# Side-chain recognition between a minibinder and a PAP2 family phosphatase

The target was a phosphatase PAP2 family protein from Bacteroidota.

Target sequence: MRNLNLLFAFLITLNSFSQNAEVRFLKSCNKPNMPIWDKTMEGVSFSVYPAMPLTVGGIWAYGYFNKDHEMMRNGYKSAIAISFANGLSYGLKAAIKRDRPFVTHPNDITQKTHVGPLSFPSGHTTAAFATATALTLSTKKWQFAVPAYAYAGLVGYSRMRLGVHYPSDVLGGMIIGIGSGLLTWQIDKWIRGSKTP

Starting minibinder sequence: MKEDFKKFLDFLVFMTKKTLKNLKNTKDPEEQIINTILTIFYLTTLLFITEDSEGEDKEKYEKIFKKLTKELIKTVIKKLKQ

Predicted structure:
């Protein structure tokens, strides 16, 4: 009896510590208010919107002008990967309905940009990592992969700096984005690779 | 909503309508697939951006999204029957 109660108390304490650690980490990203830096991070976040069509269009256009039909196909695969990632992110937001950090912890976290109500997963992070993965798988060159993932990481950080996502939202977006790109390329291999040893 | 942001949303709407028109007008199966992929891509991008928007502009683009999504579904069903 007493040992079971001590185990419950320990498990409750451990869970509370983990949640407090996530919020403390987010607070360290979010504070203090730094107007120039915060505005810059808002710009980094918004850059995801044009980055998607520019990456898809750029991959395709490079293939078209170099008569590289595989690269043109990579443009279409990039569109599929990013679309699937964004659609999955949207569906998970609707299913999970997680409140944002500034709603649940208003004394610790400051909202620094406008967002909708649903926190998990981070849509900007999902899109950035899907785009980075598609570009990486299309080009297969570290000269594109390293800057693309550095950018996607900065987008993820920007969401925490702006106080609109938990670290776990960012991690979820990263997994969905990378996973969507990898899945798209793997499905294409299955469709085509039954002809390759 | 910032003026540059609205211009980008209008660009997405324009591109969605363009690829959907191409889909309607082509009988080539490869072109049908490509234009369907691109229409879905522009629609999911529009949806993604609209989710973080506020006010009257959000309602405007949500209405456009729903209309174009219904039109896409109708067009794809029609193409599958051919």
């Amino acid at each position: 009896m007493r040992n079971l109660n001590l185990l419950f108390a320990f498990l409750i304490t451990l869970n509370s510590f983990s949640q407090n650690a996530e919020v403390r980490f987010l607070k360290s990203c979010n504070k203090p208010n730094m107007p120039i830096w915060d505005k810059t991070m808002e710009g980094v976040s918004f850059s995801v919107y044009p980055a998607m069509p520019l990456t898809v269009g750029g991959i395709w256009a490079y293939g078209y002008f170099n008569k590289d039909h595989e690269m043109m196909r990579n443009g279409y695969k990039s569109a599929i990967a990013i679309s699937f990632a964004n659609g999955l992110s949207y569906g998970l937001k609707a299913a999970i309905k997680r409140d944002r950090p500034f709603v649940t912890h208003p004394n610790d976290i400051t909202q620094k940009t406008h967002v909708g109500p649903l926190s998990f997963p981070s849509g900007h992070t999902t899109a950035a990592f899907a785009t980075a993965t598609a570009l990486t798988l299309s080009t297969k060159k570290w000269q594109f992969a390293v800057p693309a993932y550095a950018y996607a990481g900065l987008v993820g950080y920007s969401r925490m700096r702006l106080g609109v996502h938990y670290p776990s939202d960012v991690l979820g977006g990263m997994i969905i984005g990378i996973g969507s790109g990898l899945l798209t390329w793997q499905i294409d291999k299955w469709i085509r690779g039954s002809k390759t040893p | 909503m910032k003026e540059d942001f609205k211009k980008f949303l209008d660009f997405l709407v324009f591109m969605t309508k363009k690829t959907l028109k191409n889909l309607k007008n082509t009988k080539d199966p490869e072109e049908q697939i490509i234009n369907t992929i691109l229409t879905i891509f522009y629609l999911t991008t529009l949806l993604f951006i609209t989710e973080d928007s506020e006010g009257e502009d959000k309602e405007k683009y949500e209405k456009i999204f729903k209309k174009l999504t219904k039109e896409l579904i109708k067009t794809v069903i029609k193409k599958l029957k051919q």

All structures and binding outcomes described here came from computation rather than experiment.

## The binder's second helix

The first candidate carried F48→Q, replacing a ring that lay against target Y49, M52, G123, H124 and A127. In this variant, predicted recognition of the target was better, and it became the current lead. Q48 formed hydrogen bonds with target N86 and the backbone of G123, suggesting that an amide satisfied polar groups the ring could not. Binder E51 also gained a salt bridge to target K93.

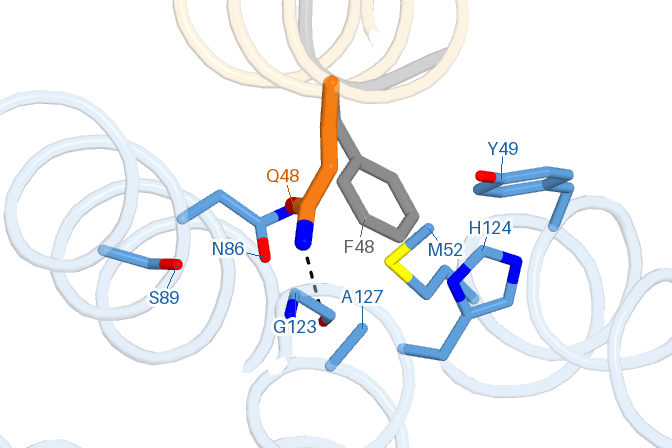
F48→Q near target Y49, N86 and G123, with the old side chain gray, the new one orange and target residues blue. These views use one predicted model apiece and draw its polar contacts as dashes; only those that persist from model to model count as bonds in the text.

I40→Q altered a residue that only grazed target S83. The computed outcome for engagement was a loss. The binder adopted a different pose, with Q40 brushing target M52, V56, A79, I82 and S83. A long polar side chain may have been ill suited to these largely nonpolar surroundings.

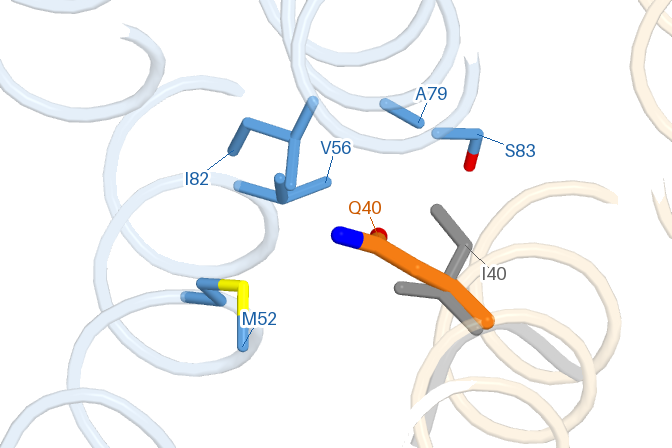
I40→Q near target M52, A79 and S83, with the old binder laid onto the new pose.

I49→L exchanged the binder residue resting on target Y49 for its isomer. Following this replacement, predicted binding was reduced. Leucine still met the tyrosine, but binder E51 lost its salt bridge. Branching close to the backbone may have fitted better here.

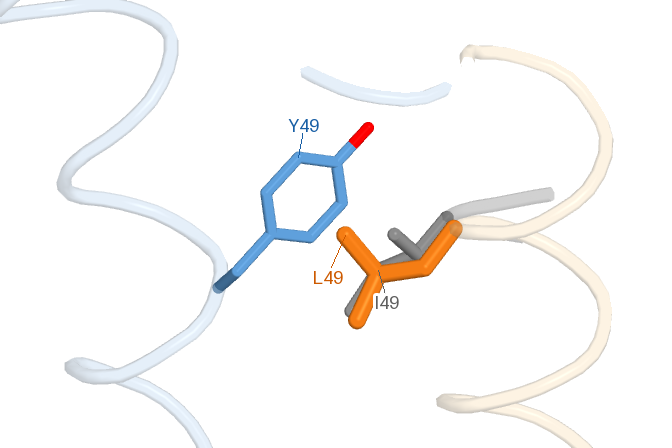
Binder I49→L beside target Y49.

T45→I replaced a threonine in marginal contact with target M52 and N86. In this variant, modelled recognition was far better, and the replacement was carried forward. I45 packed against M52, probably because exchanging a hydroxyl for hydrocarbon suited the methionine. Neighbouring binder T44 gained a hydrogen bond to target N86.

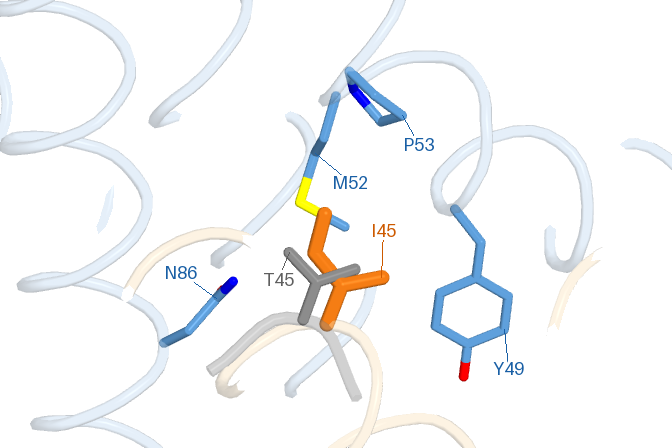
T45→I beside target M52 and N86.

The next candidate combined F41→N, Y42→F, T44→N and Q48→Y. Binder F41 had occupied a patch formed by target M52, P53, V56, A79 and I82, while Y42 skimmed P53, and T44 and Q48 both hydrogen-bonded to target N86. The predicted outcome for engagement was a large loss. No reliable pose emerged. Placing an amide in the hydrophobic patch and disturbing the N86 partners were both plausible causes, but could not be separated.

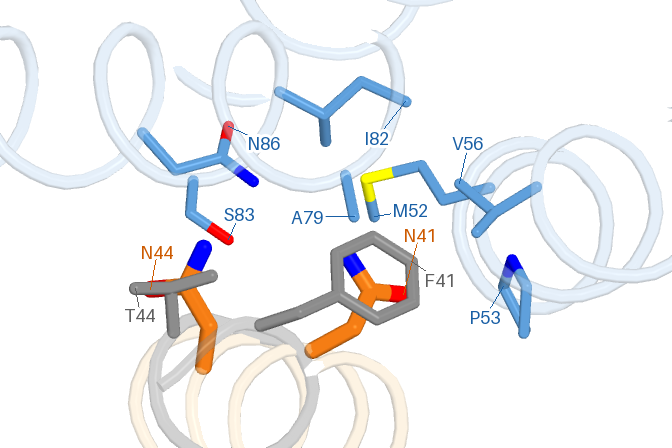
F41→N and T44→N with target M52, V56, I82 and N86.

## The target's loops and hydrophobic patch

F8→Q, Q48→M, D52→R and E54→V were tried together. Binder F8 had covered target Y49, P50 and P53, and Q48 had bonded to N86 and G123. Binder D52 had paired with target R100 and touched V115 and G116, while E54 bonded to H114. Following these replacements, predicted binding was sharply reduced. The binder could not be placed with confidence. Charge reversal near R100 may have contributed, as may the loss of nonpolar surface at position 8.

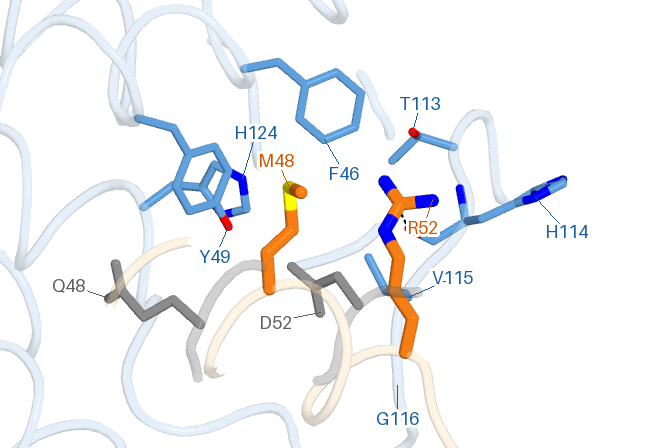
D52→R and Q48→M with target Y49, V115, G116 and H124.

F41→V and D52→L shrank the residue on the hydrophobic patch and removed the acid paired with target R100. In this variant, computed recognition was far poorer. Again there was no dependable pose. Valine may have been too short to span the patch, although neither replacement was tested alone.

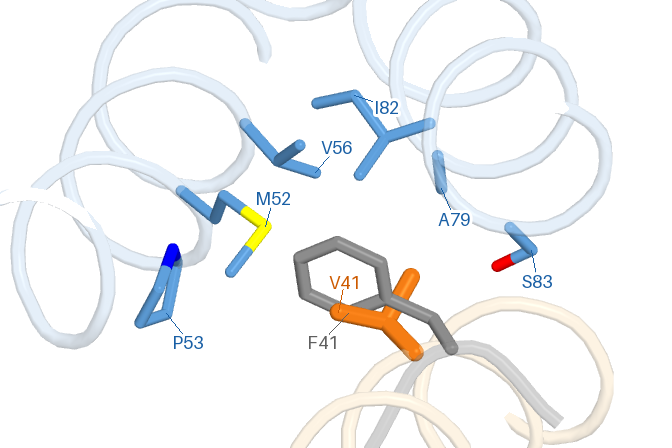
F41→V with target M52, P53, V56, A79 and I82.

Another candidate joined F41→L, on the same patch, with F5→E, where the ring had leaned on target F46. The predicted outcome for engagement was essentially no change, and the current lead stayed. E5 still met F46. L41 kept target A79 and I82, gave up the rest of the patch and gained a backbone hydrogen bond to S83. A fairly large aliphatic residue thus seemed adequate, at least in this pairing.

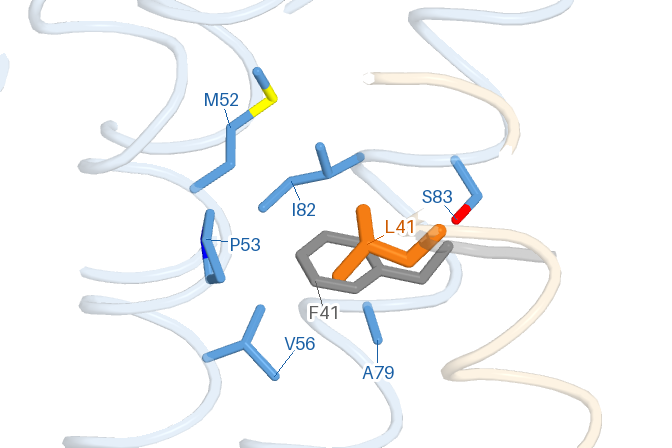
F41→L beside target A79, I82 and S83.

## The binder's first helix and target F46

D4→P and F5→Y changed a residue with no steady target contact and its neighbour on target F46. Following these replacements, predicted binding was enhanced, and both entered the current lead. Y5 preserved the packing, while P4 lightly touched F46. The contacts explained little, though proline is often well accommodated at the start of a helix.

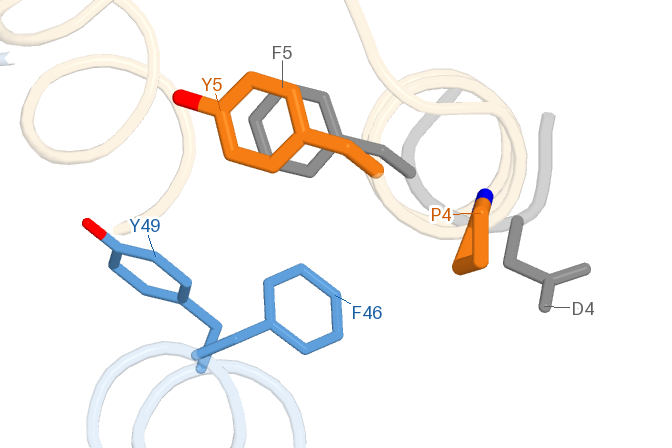
F5→Y and D4→P near target F46 and Y49.

F8→M, I40→T, Y42→F and I49→V came next. Binder F8 had lain across target Y49, P50 and P53, I40 and Y42 had grazed S83 and P53 respectively, and I49 had rested on Y49. In this variant, modelled recognition was better, and all four were retained. M8 contacted target F46, Y49 and P50, while the other three kept their predecessors' partners. Binder F11 gained packing on target P53, although D52 lost its salt bridge. Flexible methionine may have followed the surface more closely, but its contribution was not isolated.

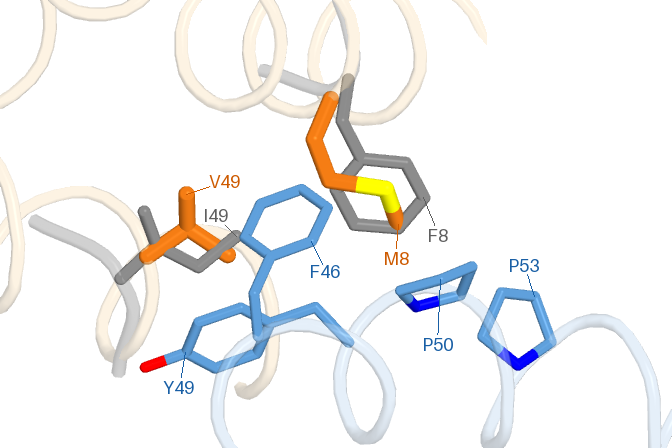
F8→M and I49→V with target F46, Y49, P50 and P53.

## The binder loop beside target H114

E54→Y put an aromatic ring at a loop position that lay against target H114. The computed outcome for engagement was no appreciable change, and it was not adopted. Y54 also packed against the histidine, while binder S53 lost its backbone hydrogen bond there. The ring apparently offered no net advantage.

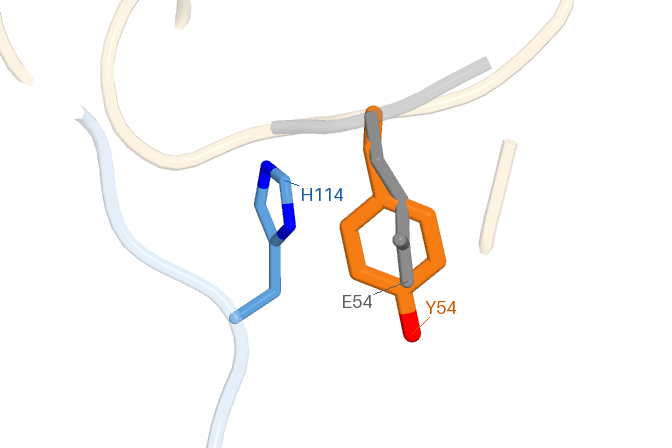
E54→Y beside target H114.

E54→G instead removed the side chain touching H114. Following this replacement, predicted binding was practically unaltered, and the current lead kept E54. Glycine scarcely reached the histidine, suggesting that side-chain packing here contributed little.

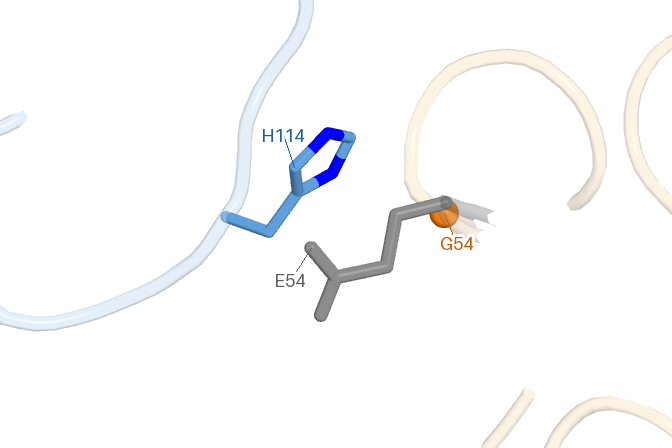
E54→G beside target H114.

## The surface around target Y49 and M52

One candidate combined three reversions, M8→F, I45→T and V49→I, with Q48→M. Binder M8 had touched target F46, Y49 and P50, I45 had met M52, and V49 and Q48 had met Y49, with Q48 also bonding to N86. In this variant, predicted recognition was poorer. F8 and I49 resumed their earlier contacts and M48 packed widely, but T45 hardly reached M52, and both hydrogen bonds to N86 disappeared. Those losses probably outweighed the added packing.

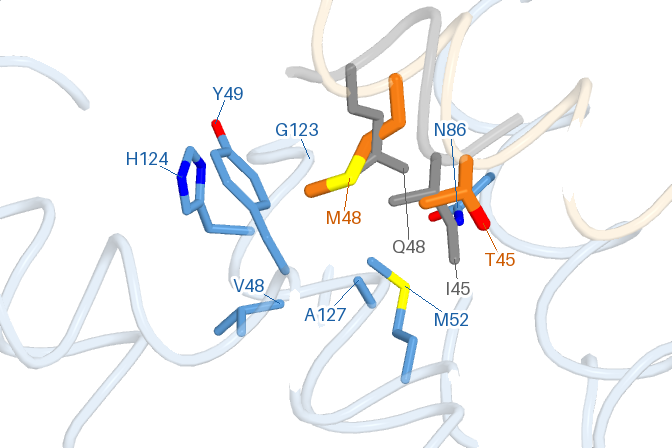
Q48→M and I45→T with target Y49, M52, N86 and H124.

I45→W enlarged the residue seated on target M52. The modelled outcome for engagement was a large loss. Tryptophan reached target Y49, M52 and P53, but binder F11 lost its packing on P53 and T44 its hydrogen bond to N86. The bulky ring seemed to gain contacts at its neighbours' expense.

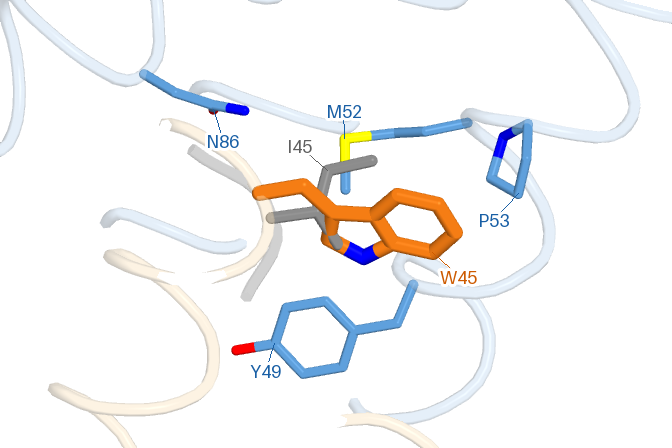
I45→W with target Y49, M52, P53 and N86.

M8→Q introduced an amide where methionine had spanned target F46, Y49 and P50. Following this replacement, predicted binding was greatly reduced. Q8 held no steady contact, and the pose shifted. Since the two side chains are similar in length, the loss pointed to a need for nonpolar character.

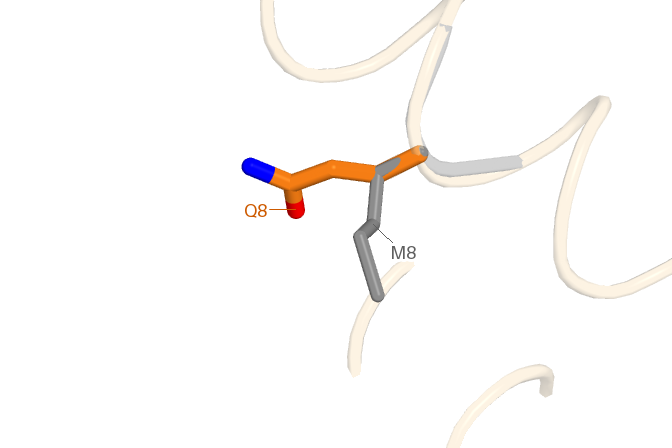
M8→Q, with the old binder laid onto the new pose.

M8→S put a short hydroxyl-bearing side chain in place of the same methionine. In this variant, computed recognition was far poorer. Serine only skimmed target F46, probably lacking both the reach and the hydrophobicity to cover the three target rings.

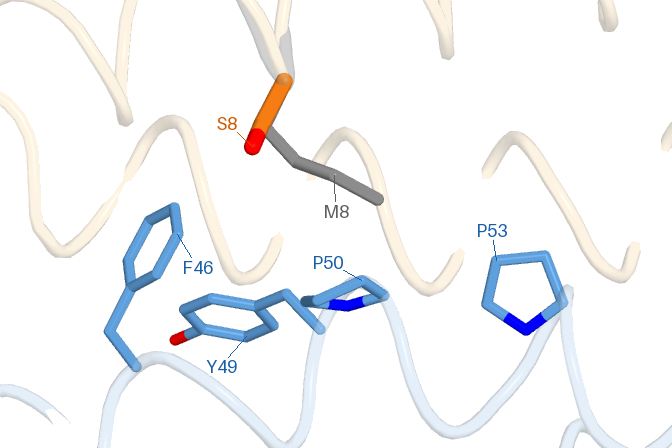
M8→S with target F46, Y49, P50 and P53.

## The interface as a whole

The best design overall carried D4→P, F5→Y, F8→M, I40→T, Y42→F, T45→I, F48→Q and I49→V. It was predicted to bind far better than the starting minibinder, with a confidently modelled interface.

Final minibinder sequence: MKEPYKKMLDFLVFMTKKTLKNLKNTKDPEEQIINTILTTFFLTILLQVTEDSEGEDKEKYEKIFKKLTKELIKTVIKKLKQ

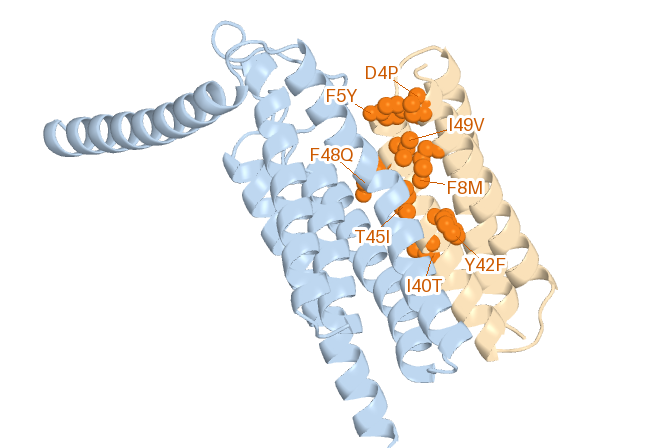
The final complex, with the target pale blue, the binder pale orange and side chains that differ from the start as orange spheres.

The predictions favored hydrophobic packing beside a small polar network. The packing called for a long nonpolar residue such as methionine at binder position 8, against target F46, Y49 and P50, and a large hydrophobe at 41, phenylalanine or perhaps leucine, against target A79 and I82. Isoleucine suited position 45 on target M52, and a β-branched residue suited position 49 on target Y49. The polar network centred on target N86, with binder T44 and Q48 as its hydrogen-bonding partners. Proline and tyrosine were favored as a pair at binder positions 4 and 5, whereas position 54 accepted very different residues.

The predictions disfavored polar residues at binder position 8, glutamine at 40, threonine or tryptophan at 45, and leucine at 49. Small or polar residues at 41 and removal of the acid at 52 also appeared risky, although they were tested only alongside other replacements.